# Designing a nanobody against a DUF3310 domain

The site on this bacterial DUF3310 domain-containing protein posed a mixed chemical problem. Its largely helical surface placed aromatic and aliphatic side chains among lysines, an arginine and several acids, so a binder had to cover nonpolar patches while accommodating the charges beside them. All structures and binding outcomes here are computational predictions, and none comes from an experiment.

Target sequence: MLDAINPNHYKSGDMQCIDSIKASMSEEAYRGYLKGSAQKYLWRYEDKHENQSEDLKKAEWFLKKLIEEVNNAGVS

Starting nanobody (VHH): QVQLQESGGGLVQPGGSLRLSCAASGSIEDYMLLGWYRQPPGKQREWVATIDDDGITPYADSVKGRFAISRDNAKNTVYLQMNDLKPEDTAVYYCNAQEYDTSSWGQGTQVTVSS

In silico complex, binder last:
């Protein structure tokens, strides 16, 4: 079963912002969003004079999210 | 640790409008995702709206078409424009900044729609 057990039971409250992004688009578009976000932070760190590792950590986080999506094939 | 402070809450009549502001202690360009949540009296906190760096703005169905989230990076501020307010919108509204798997919350601002 690839879907959440009941989408209507995905209640508000402590839903993280990233979960709202995922819910707003197709699985393919969400993978593209994660890929594009990771690419953005990888390009951006080179242009900074400070906090370069912070952008790399952000890129890593989005890449980890993308790995999760690819491994689960839409099972979350 | 980012510090978030909401303002702009208050008492408003049904059908009225209100704009909430959320000031961040650091640059909001550095946060991955920003959002608004609310906690109605006696209920659990619920998601309202999200905005990312690229301007993707999903909304909860209950506020879609009436609320608009926006950001002003120059002022390090996130806004929630609330139009056509209803009594069921009465809640403490919280700003949220997601950084990795964790979120930072403001202290909240009370919005009361008539009674």
């Amino acid at each position: 079963m690839l879907d959440a057990i009941n989408p209507n039971h995905y209640k508000s409250g402590d839903m993280q912002c990233i979960d709202s992004i995922k819910a707003s688009m197709s699985e393919e578009a969400y993978r593209g969003y994660l890929k594009g976000s990771a690419q953005k932070y990888l390009w951006r760190y080179e242009d900074k004079h400070e906090n370069q590792s912070e952008d790399l950590k952000k890129a890593e986080w989005f890449l980890k999210k993308l790995i999760e999506e690819v491994n689960n094939a839409g099972v979350s | 640790q980012v510090q978030l402070q909401e303002s702009g809450g208050g008492l408003v009549q049904p059908g009225g409008s209100l704009r909430l502001s959320c000031a961040a202690s650091g640059s909001i360009e550095d946060y991955m995702l920003l959002g608004w949540y609310r906690q109605p009296p006696g209920k659990q906190r619920e998601w309202v709206a999200t905005i990312d760096d690229d301007g993707i703005t999903p909304y909860a169905d209950s506020v879609k078409g009436r609320f608009a989230i926006s950001r002003d990076n120059a002022k390090n501020t996130v806004y929630l424009q609330m139009n056509d307010l209803k009594p069921e919108d009465t809640a403490v509204y919280y700003c949220n900044a997601q950084e990795y798997d964790t979120s930072s919350w403001g202290q909240g601002t009370q919005v009361t729609v008539s009674s």

Residues are numbered sequentially along each chain, not by an antibody scheme. At each step, a script made substitutions in the current lead, meaning the best nanobody up to that point, and the variant was compared with it.

## CDR1 and CDR2, with excursions into CDR3

Step 1 combined p.Gly35Arg and p.Asp53Ala, for a large predicted loss. The variant could not be placed reliably on the target. Alanine could not supply Asp53's salt bridge to target Lys40 or its hydrogen bond to Tyr41, and arginine may have been too bulky where Gly35 had grazed target Cys17.

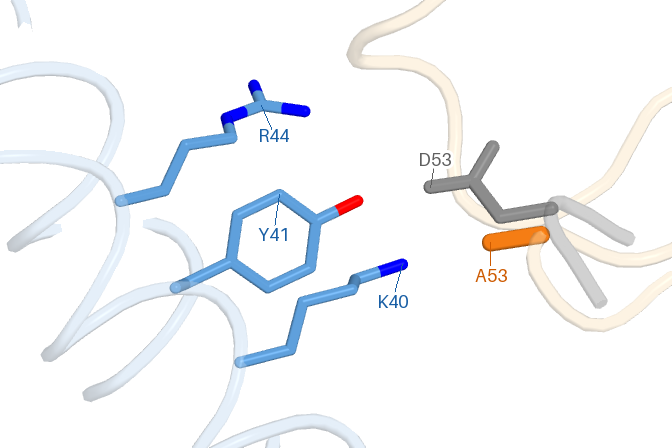
p.Asp53Ala overlaid on the earlier pose near target Lys40, Tyr41 and Arg44, with the old side chain gray, the new one orange and target residues blue. Throughout, dashed lines are the polar contacts of just the one model drawn; only those that persist from model to model count as bonds in the text.

In step 2, p.Asp30Glu, p.Thr50Asn, p.Tyr100Phe and p.Ser103Asn were predicted to impair binding. No dependable pose emerged, leaving the cause open. Thr50 had lain against target Cys17 and Ile21 and hydrogen-bonded to Ser20, while Tyr100 had formed a hydrogen bond to target Glu54 that phenylalanine's side chain could not.

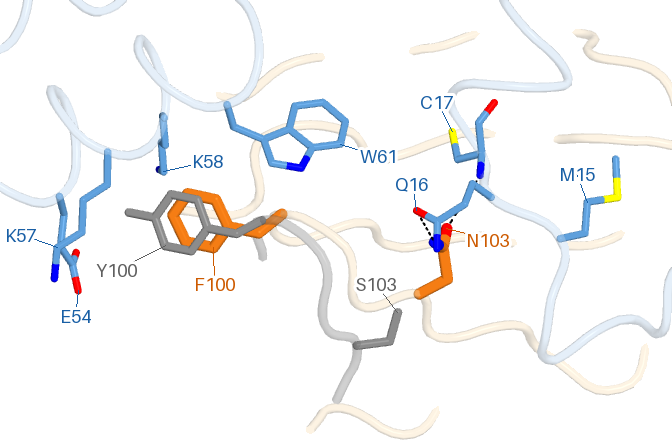
p.Tyr100Phe and p.Ser103Asn near target Gln16, Glu54, Lys58 and Trp61.

Step 3, with p.Leu34Gln, p.Asp52Pro, p.Gln98Trp and p.Tyr100Phe, scored below the current lead. Pro52 touched target Ile21 but lacked Asp52's hydrogen bond to Tyr33. Trp98 reached target Trp61 but gave up Gln98's hydrogen bonds to the backbone of Cys17 and Ile18, and Phe100 lost the bond to target Glu54. Nonpolar contact apparently did not repay the missing polar links.

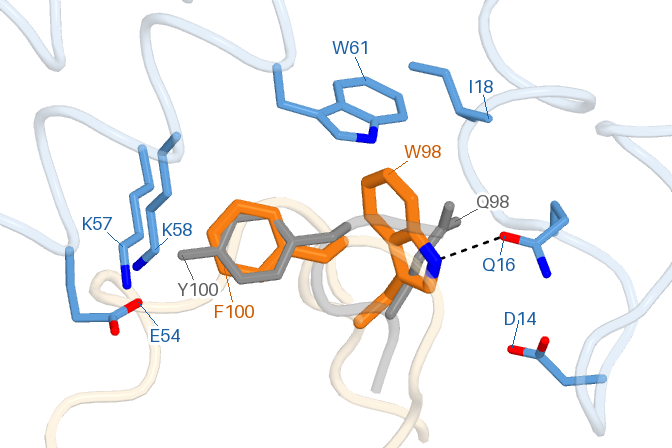
p.Gln98Trp and p.Tyr100Phe beside target Gln16, Ile18, Glu54 and Trp61.

Step 4 paired p.Asp53Glu with p.Asp54Trp in CDR2 and was predicted to improve binding. The longer Glu53 kept the links to target Lys40 and Tyr41, rested against the Tyr41 ring and added a salt bridge to Arg44. Asp54 had lacked a stable partner, whereas Trp54 lay against target Tyr33 and Lys40 and hydrogen-bonded to Ser37. An indole offers both a broad face and an NH donor, which plausibly suited this patch. Both substitutions were carried forward, their separate contributions unknown.

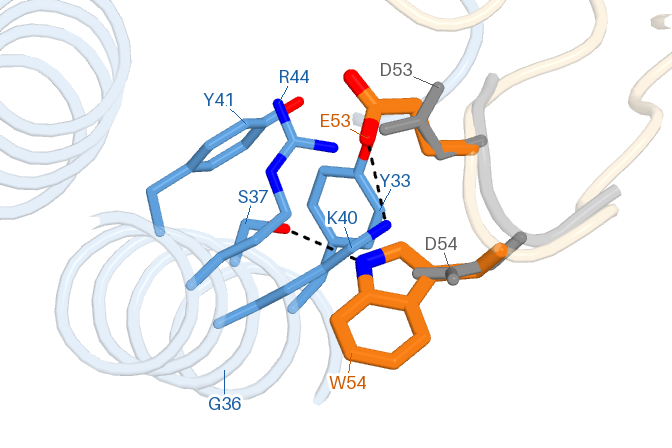
p.Asp53Glu and p.Asp54Trp with target Tyr33, Ser37, Lys40, Tyr41 and Arg44.

For step 5, comprising p.Met32Leu, p.Trp54Asp, p.Ile56Asn and p.Pro58Ile, the predicted effect was strongly negative. Leu32 kept methionine's partners. Asp54 formed a salt bridge with target Lys40 but abandoned Tyr33 and Ser37, Asn56 withdrew from target Ile21 and Tyr33, and Ile58 retained only target Ser24. Uncovering the nonpolar patch under CDR2 was a likely cost.

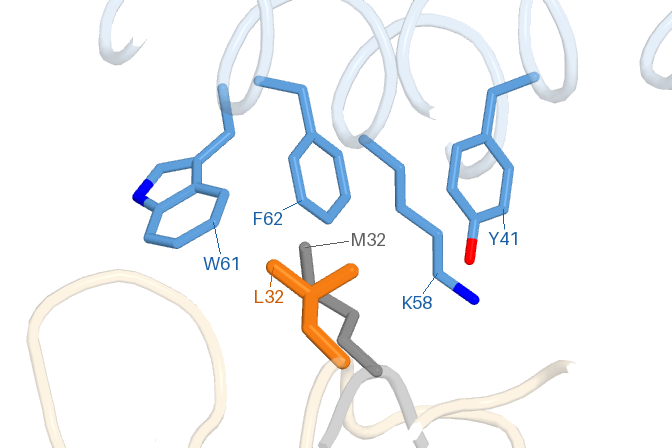
p.Met32Leu among target Tyr41, Lys58, Trp61 and Phe62.

Step 6 introduced p.Asp30Leu and p.Thr50Arg, which were predicted to be severely damaging. The binding geometry was uncertain. A long, charged arginine probably fitted poorly where the compact Thr50 had met target Cys17, Ser20 and Ile21, although Leu30 could also have contributed.

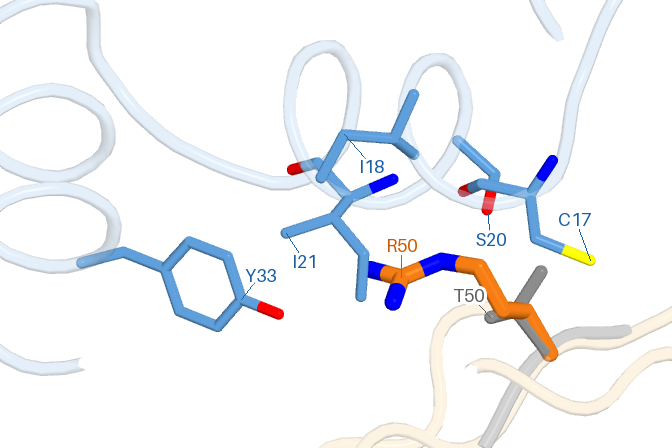
p.Thr50Arg overlaid on the earlier pose near target Cys17, Ser20 and Ile21.

In step 7, p.Thr50Val, p.Glu53Tyr, p.Pro58Gln and p.Tyr59Asn scored far below the current lead. The nanobody adopted a different pose, with Val50 and Gln58 away from target Ser20 and Ile21, and Tyr53 touching target Lys40 without any salt bridge. Valine resembles threonine in shape but lacks its hydroxyl, so losing that polar anchor along with the charge at 53 may have freed CDR2 to move.

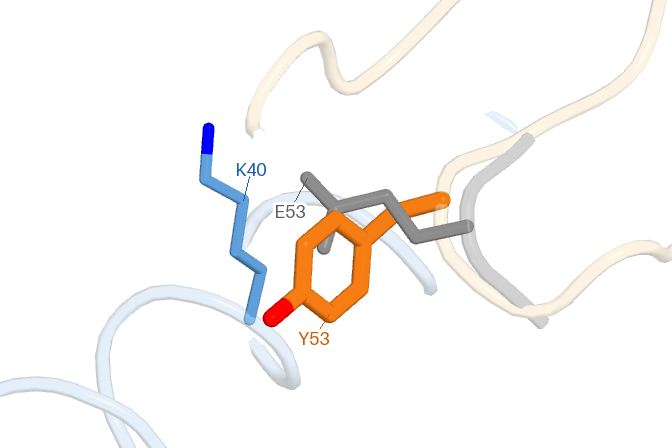
p.Glu53Tyr near target Lys40, with the old binder overlaid on the new pose.

Step 8 took p.Met32Leu and p.Ile56Asn alone and gave a predicted loss. Leu32 still contacted target Lys58, Trp61 and Phe62, and added Tyr41. The polar Asn56 only skimmed target Ile21 and Tyr33, and binder Asp52 also stopped packing against that tyrosine. This pointed toward position 56 without isolating it.

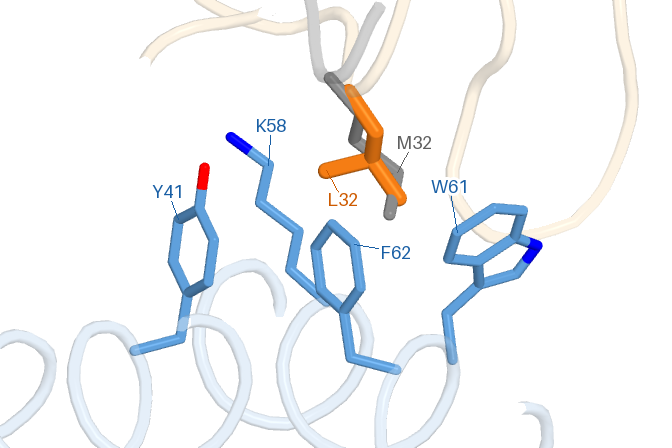
p.Met32Leu facing target Tyr41, Lys58, Trp61 and Phe62.

## The nonpolar center and the CDR3 contacts

Step 9, made up of p.Met32Tyr, p.Leu33Phe, p.Trp54Leu and p.Asp101His, was predicted to impair binding greatly. Tyr32 lost target Phe62, while Phe33 traded target Ile21 for Trp61 and Phe62. Leu54 kept only target Tyr33, and His101 lost Asp101's links to target Gln16, Trp61 and Lys65. Framework Tyr37 also parted from target Cys17, suggesting that the new rings disturbed the central fit.

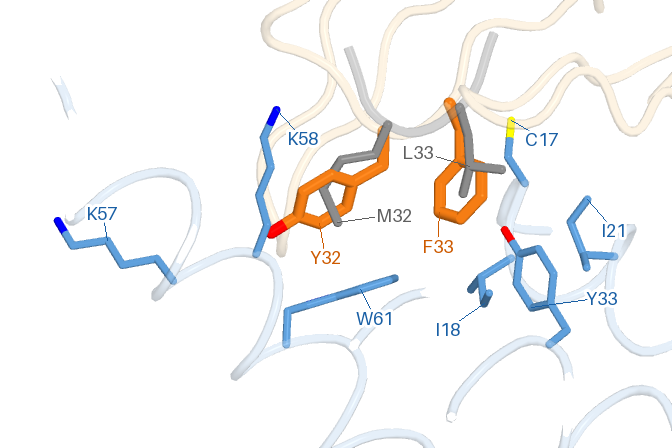
p.Leu33Phe and p.Met32Tyr near target Cys17, Ile18, Ile21 and Trp61.

A large predicted loss followed p.Met32Val, p.Leu33Trp, p.Glu53Tyr and p.Asp101Gln in step 10. With no trustworthy pose, the new contacts were unknown. The substitutions removed acids that had paired with target Lys40, Arg44 and Lys65, and reshaped the nonpolar CDR1 surface at the same time.

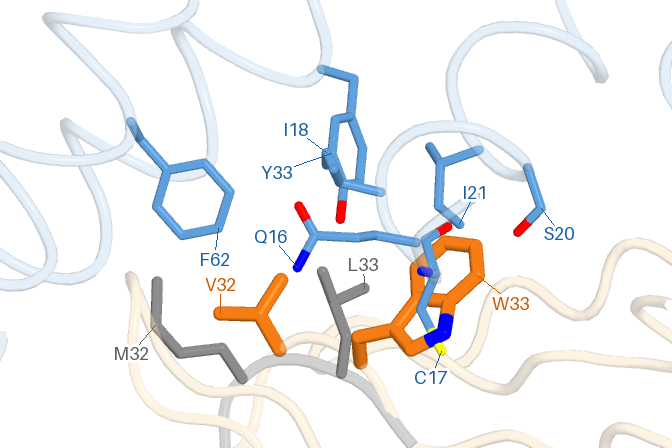
p.Met32Val and p.Leu33Trp overlaid on the earlier pose near target Ile18, Ile21 and Phe62.

Step 11 brought p.Asp52Tyr, p.Trp54Leu, p.Tyr59Met and p.Gln98His, with a sharply negative predicted effect. The complex again could not be modelled with confidence. Three of the replaced residues had made hydrogen bonds: Asp52 to target Tyr33, Trp54 to target Ser37, and Gln98 to the target backbone. Their replacements may have been unable to reproduce that geometry.

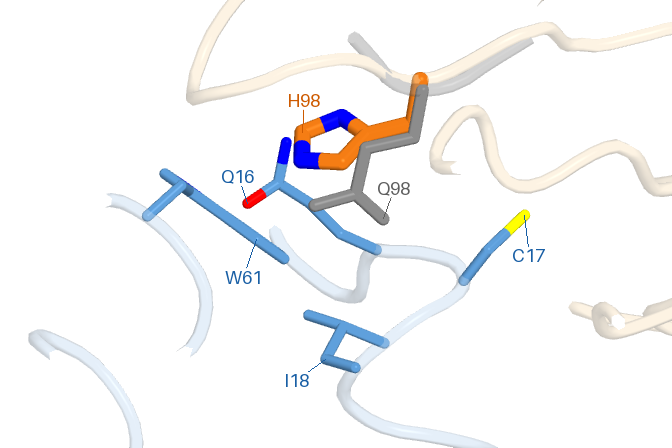
p.Gln98His overlaid on the earlier pose near target Gln16, Cys17 and Ile18.

The step 12 pair, p.Glu53Val and p.Tyr100Val, was predicted to be damaging. Val53 touched target Lys40 but could offer neither salt bridges nor a side-chain hydrogen bond. The short Val100 no longer reached target Trp61, and the unchanged Gln98 lost its hydrogen bonds to the target backbone. Reach seemed to matter at both positions.

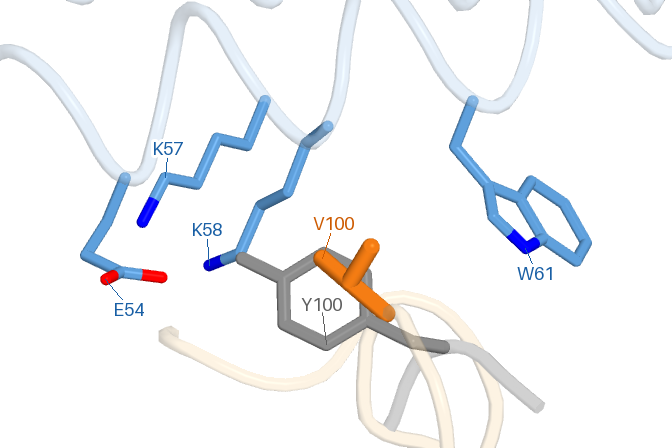
p.Tyr100Val beside target Lys57, Lys58 and Trp61.

In step 13, p.Leu33Trp, p.Thr50Lys, p.Trp54Asn and p.Tyr100Phe scored well below the current lead. Trp33 broadened its contacts, including a hydrogen bond to target Tyr33, and Phe100 kept its partners. However, Lys50 lost target Ile21 and the hydrogen bond to Ser20, Asn54 exchanged packing for purely polar contacts, and binder Tyr37 left target Cys17. The extra contacts in CDR1 apparently could not offset these changes.

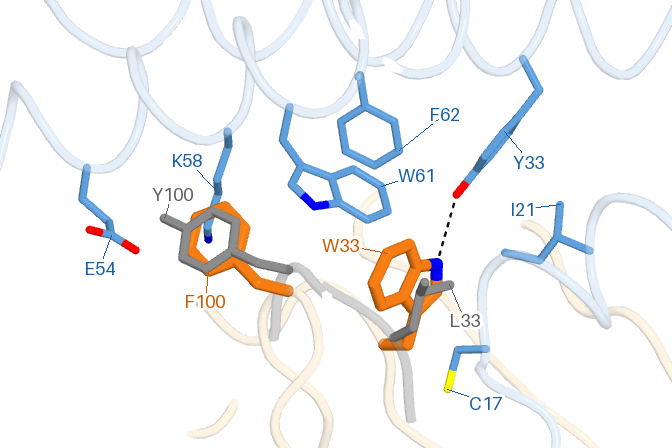
p.Leu33Trp and p.Tyr100Phe among target Ile21, Tyr33, Lys58, Trp61 and Phe62.

Step 14 altered only CDR3, through p.Gln98Leu and p.Tyr100Ile, and produced a large predicted loss. Leu98 touched target Trp61 but had no amide to bond with the backbone of Cys17 and Ile18. Ile100 lost target Trp61, and binder Asp101 let go of target Gln16 and Lys65. Gln98 may therefore have helped to position the whole loop.

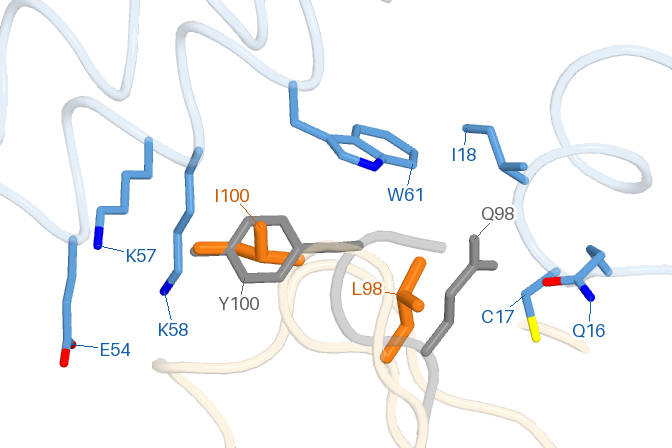
p.Tyr100Ile and p.Gln98Leu near target Cys17, Ile18, Lys58 and Trp61.

## The basic rim and the flanking CDR2 patch

Step 15 joined p.Asp30Glu, p.Leu33Met, p.Tyr100Met and p.Ser103Asn, a set predicted to be advantageous. Glu30 kept the backbone hydrogen bond to target Lys58 and reached Arg44 and Lys48 with salt bridges, despite the like charge of target Asp55 nearby. Met33 exchanged target Ile21 for Trp61, Met100 preserved packing against target Lys57, Lys58 and Trp61, and Asn103 remained peripheral. Elsewhere, binder Glu99 paired with target Lys58, while Asp101 lost target Gln16 and Lys65.

The longer acid and flexible methionines plausibly helped, but none was tested alone, and Glu30 and Asn103 had also appeared in step 2's predicted loss. All four were carried forward.

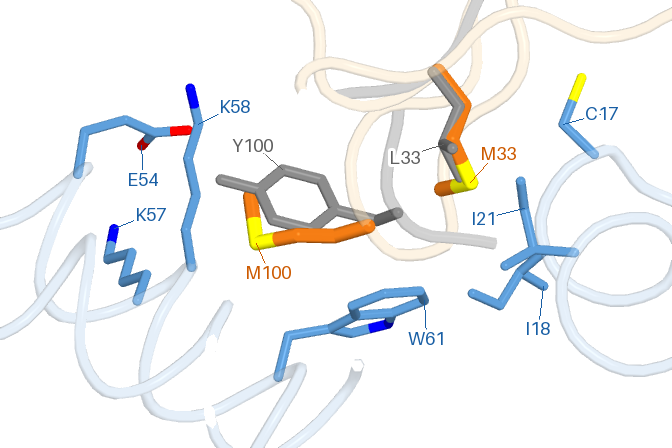
p.Tyr100Met and p.Leu33Met around target Cys17, Ile18, Lys57, Lys58 and Trp61.

With p.Leu34Phe, p.Asp52Phe, p.Ile56Val and p.Pro58Met, step 16 scored far below the current lead. No pose was reliable enough to interpret. Asp52, Ile56 and Pro58 had all converged on target Ile21, so resizing them together may have spoiled a close fit. Phenylalanine also could not replace Asp52's hydrogen bond to target Tyr33.

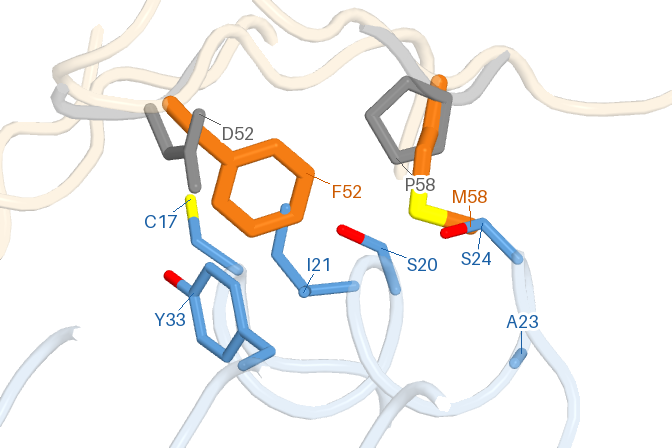
p.Pro58Met and p.Asp52Phe overlaid on the earlier pose near target Ser20, Ile21, Ser24 and Tyr33.

Step 17's substitutions, p.Glu30Phe and p.Pro58Thr, were predicted to impair binding. Phe30 kept the backbone hydrogen bond and lay against target Arg44, but the salt bridges to Arg44 and Lys48 disappeared. Thr58 gained a hydrogen bond to target Ser20 and lost Ser24. The result was consistent with a preference for an acid at the rim, although proline's rigidity may also have mattered.

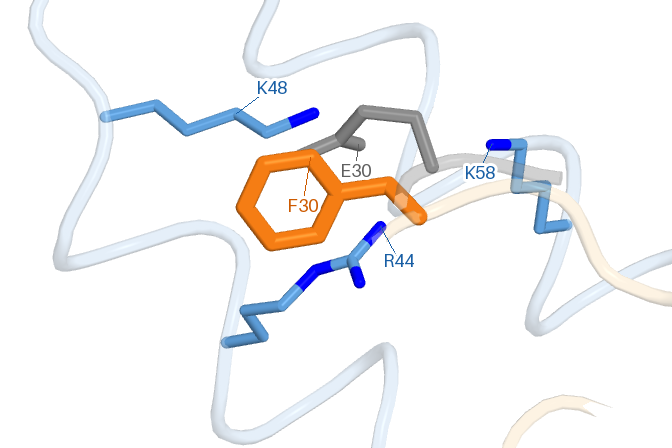
p.Glu30Phe beside target Arg44, Lys48 and Lys58.

For p.Gly35Pro, p.Asp52Asn, p.Ile56Val and p.Asn96Leu in step 18, the predicted effect was markedly negative. The pose shifted, and Pro35 now pressed against target Cys17. Asn52 and Val56 kept target Tyr33 but lost Ile21, while Leu96 found no lasting partner. Binder Thr50 lost its bond to target Ser20, and Glu53 traded target Lys40 for Arg44 and Lys58. Added bulk at 35 may have displaced the interface.

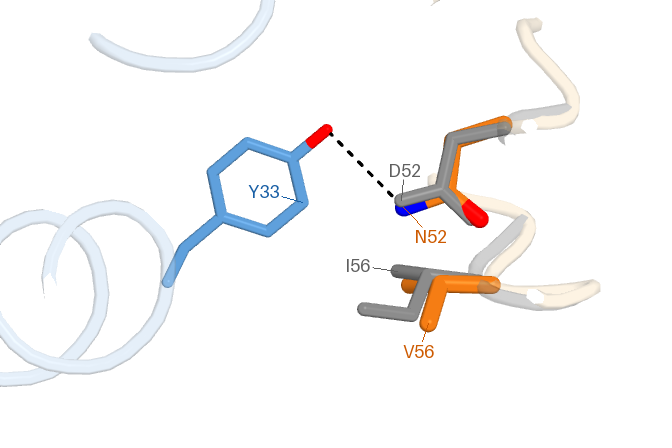
p.Ile56Val and p.Asp52Asn near target Tyr33, with the old binder overlaid on the new pose.

## The interface as a whole

The best design overall came from step 15 and carried p.Asp30Glu, p.Leu33Met, p.Asp53Glu, p.Asp54Trp, p.Tyr100Met and p.Ser103Asn. It scored far above the starting nanobody, with a confidently predicted interface.

Final sequence: QVQLQESGGGLVQPGGSLRLSCAASGSIEEYMMLGWYRQPPGKQREWVATIDEWGITPYADSVKGRFAISRDNAKNTVYLQMNDLKPEDTAVYYCNAQEMDTNSWGQGTQVTVSS

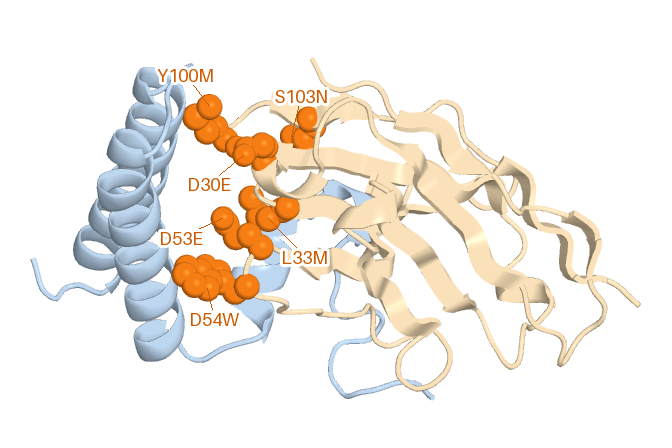
The final complex, with the target pale blue, the binder pale orange and side chains that differ from the start shown as orange spheres.

Because substitutions always came in groups, preferences at single positions remained inferences. The predictions favored long acids facing the target's basic residues: Glu30 toward Arg44 and Lys48, and Glu53 toward Lys40 and Tyr41. They favored flexible nonpolar chains at binder positions 32, 33 and 100 around target Trp61. In CDR2, Trp54 and Ile56 covered target Tyr33, with Ile56 and Pro58 also meeting target Ile21.

The favored designs kept well-placed polar groups too: Thr50 for target Ser20, Asp52 for target Tyr33, and Gln98 and framework Tyr37 for the target backbone around Cys17. The predictions argued against bulk at binder positions 35 and 50, aromatic rings at 33, an uncharged residue at 53, a polar one at 56, short branched chains at 100, and trading Gln98's hydrogen bonds for nonpolar contact.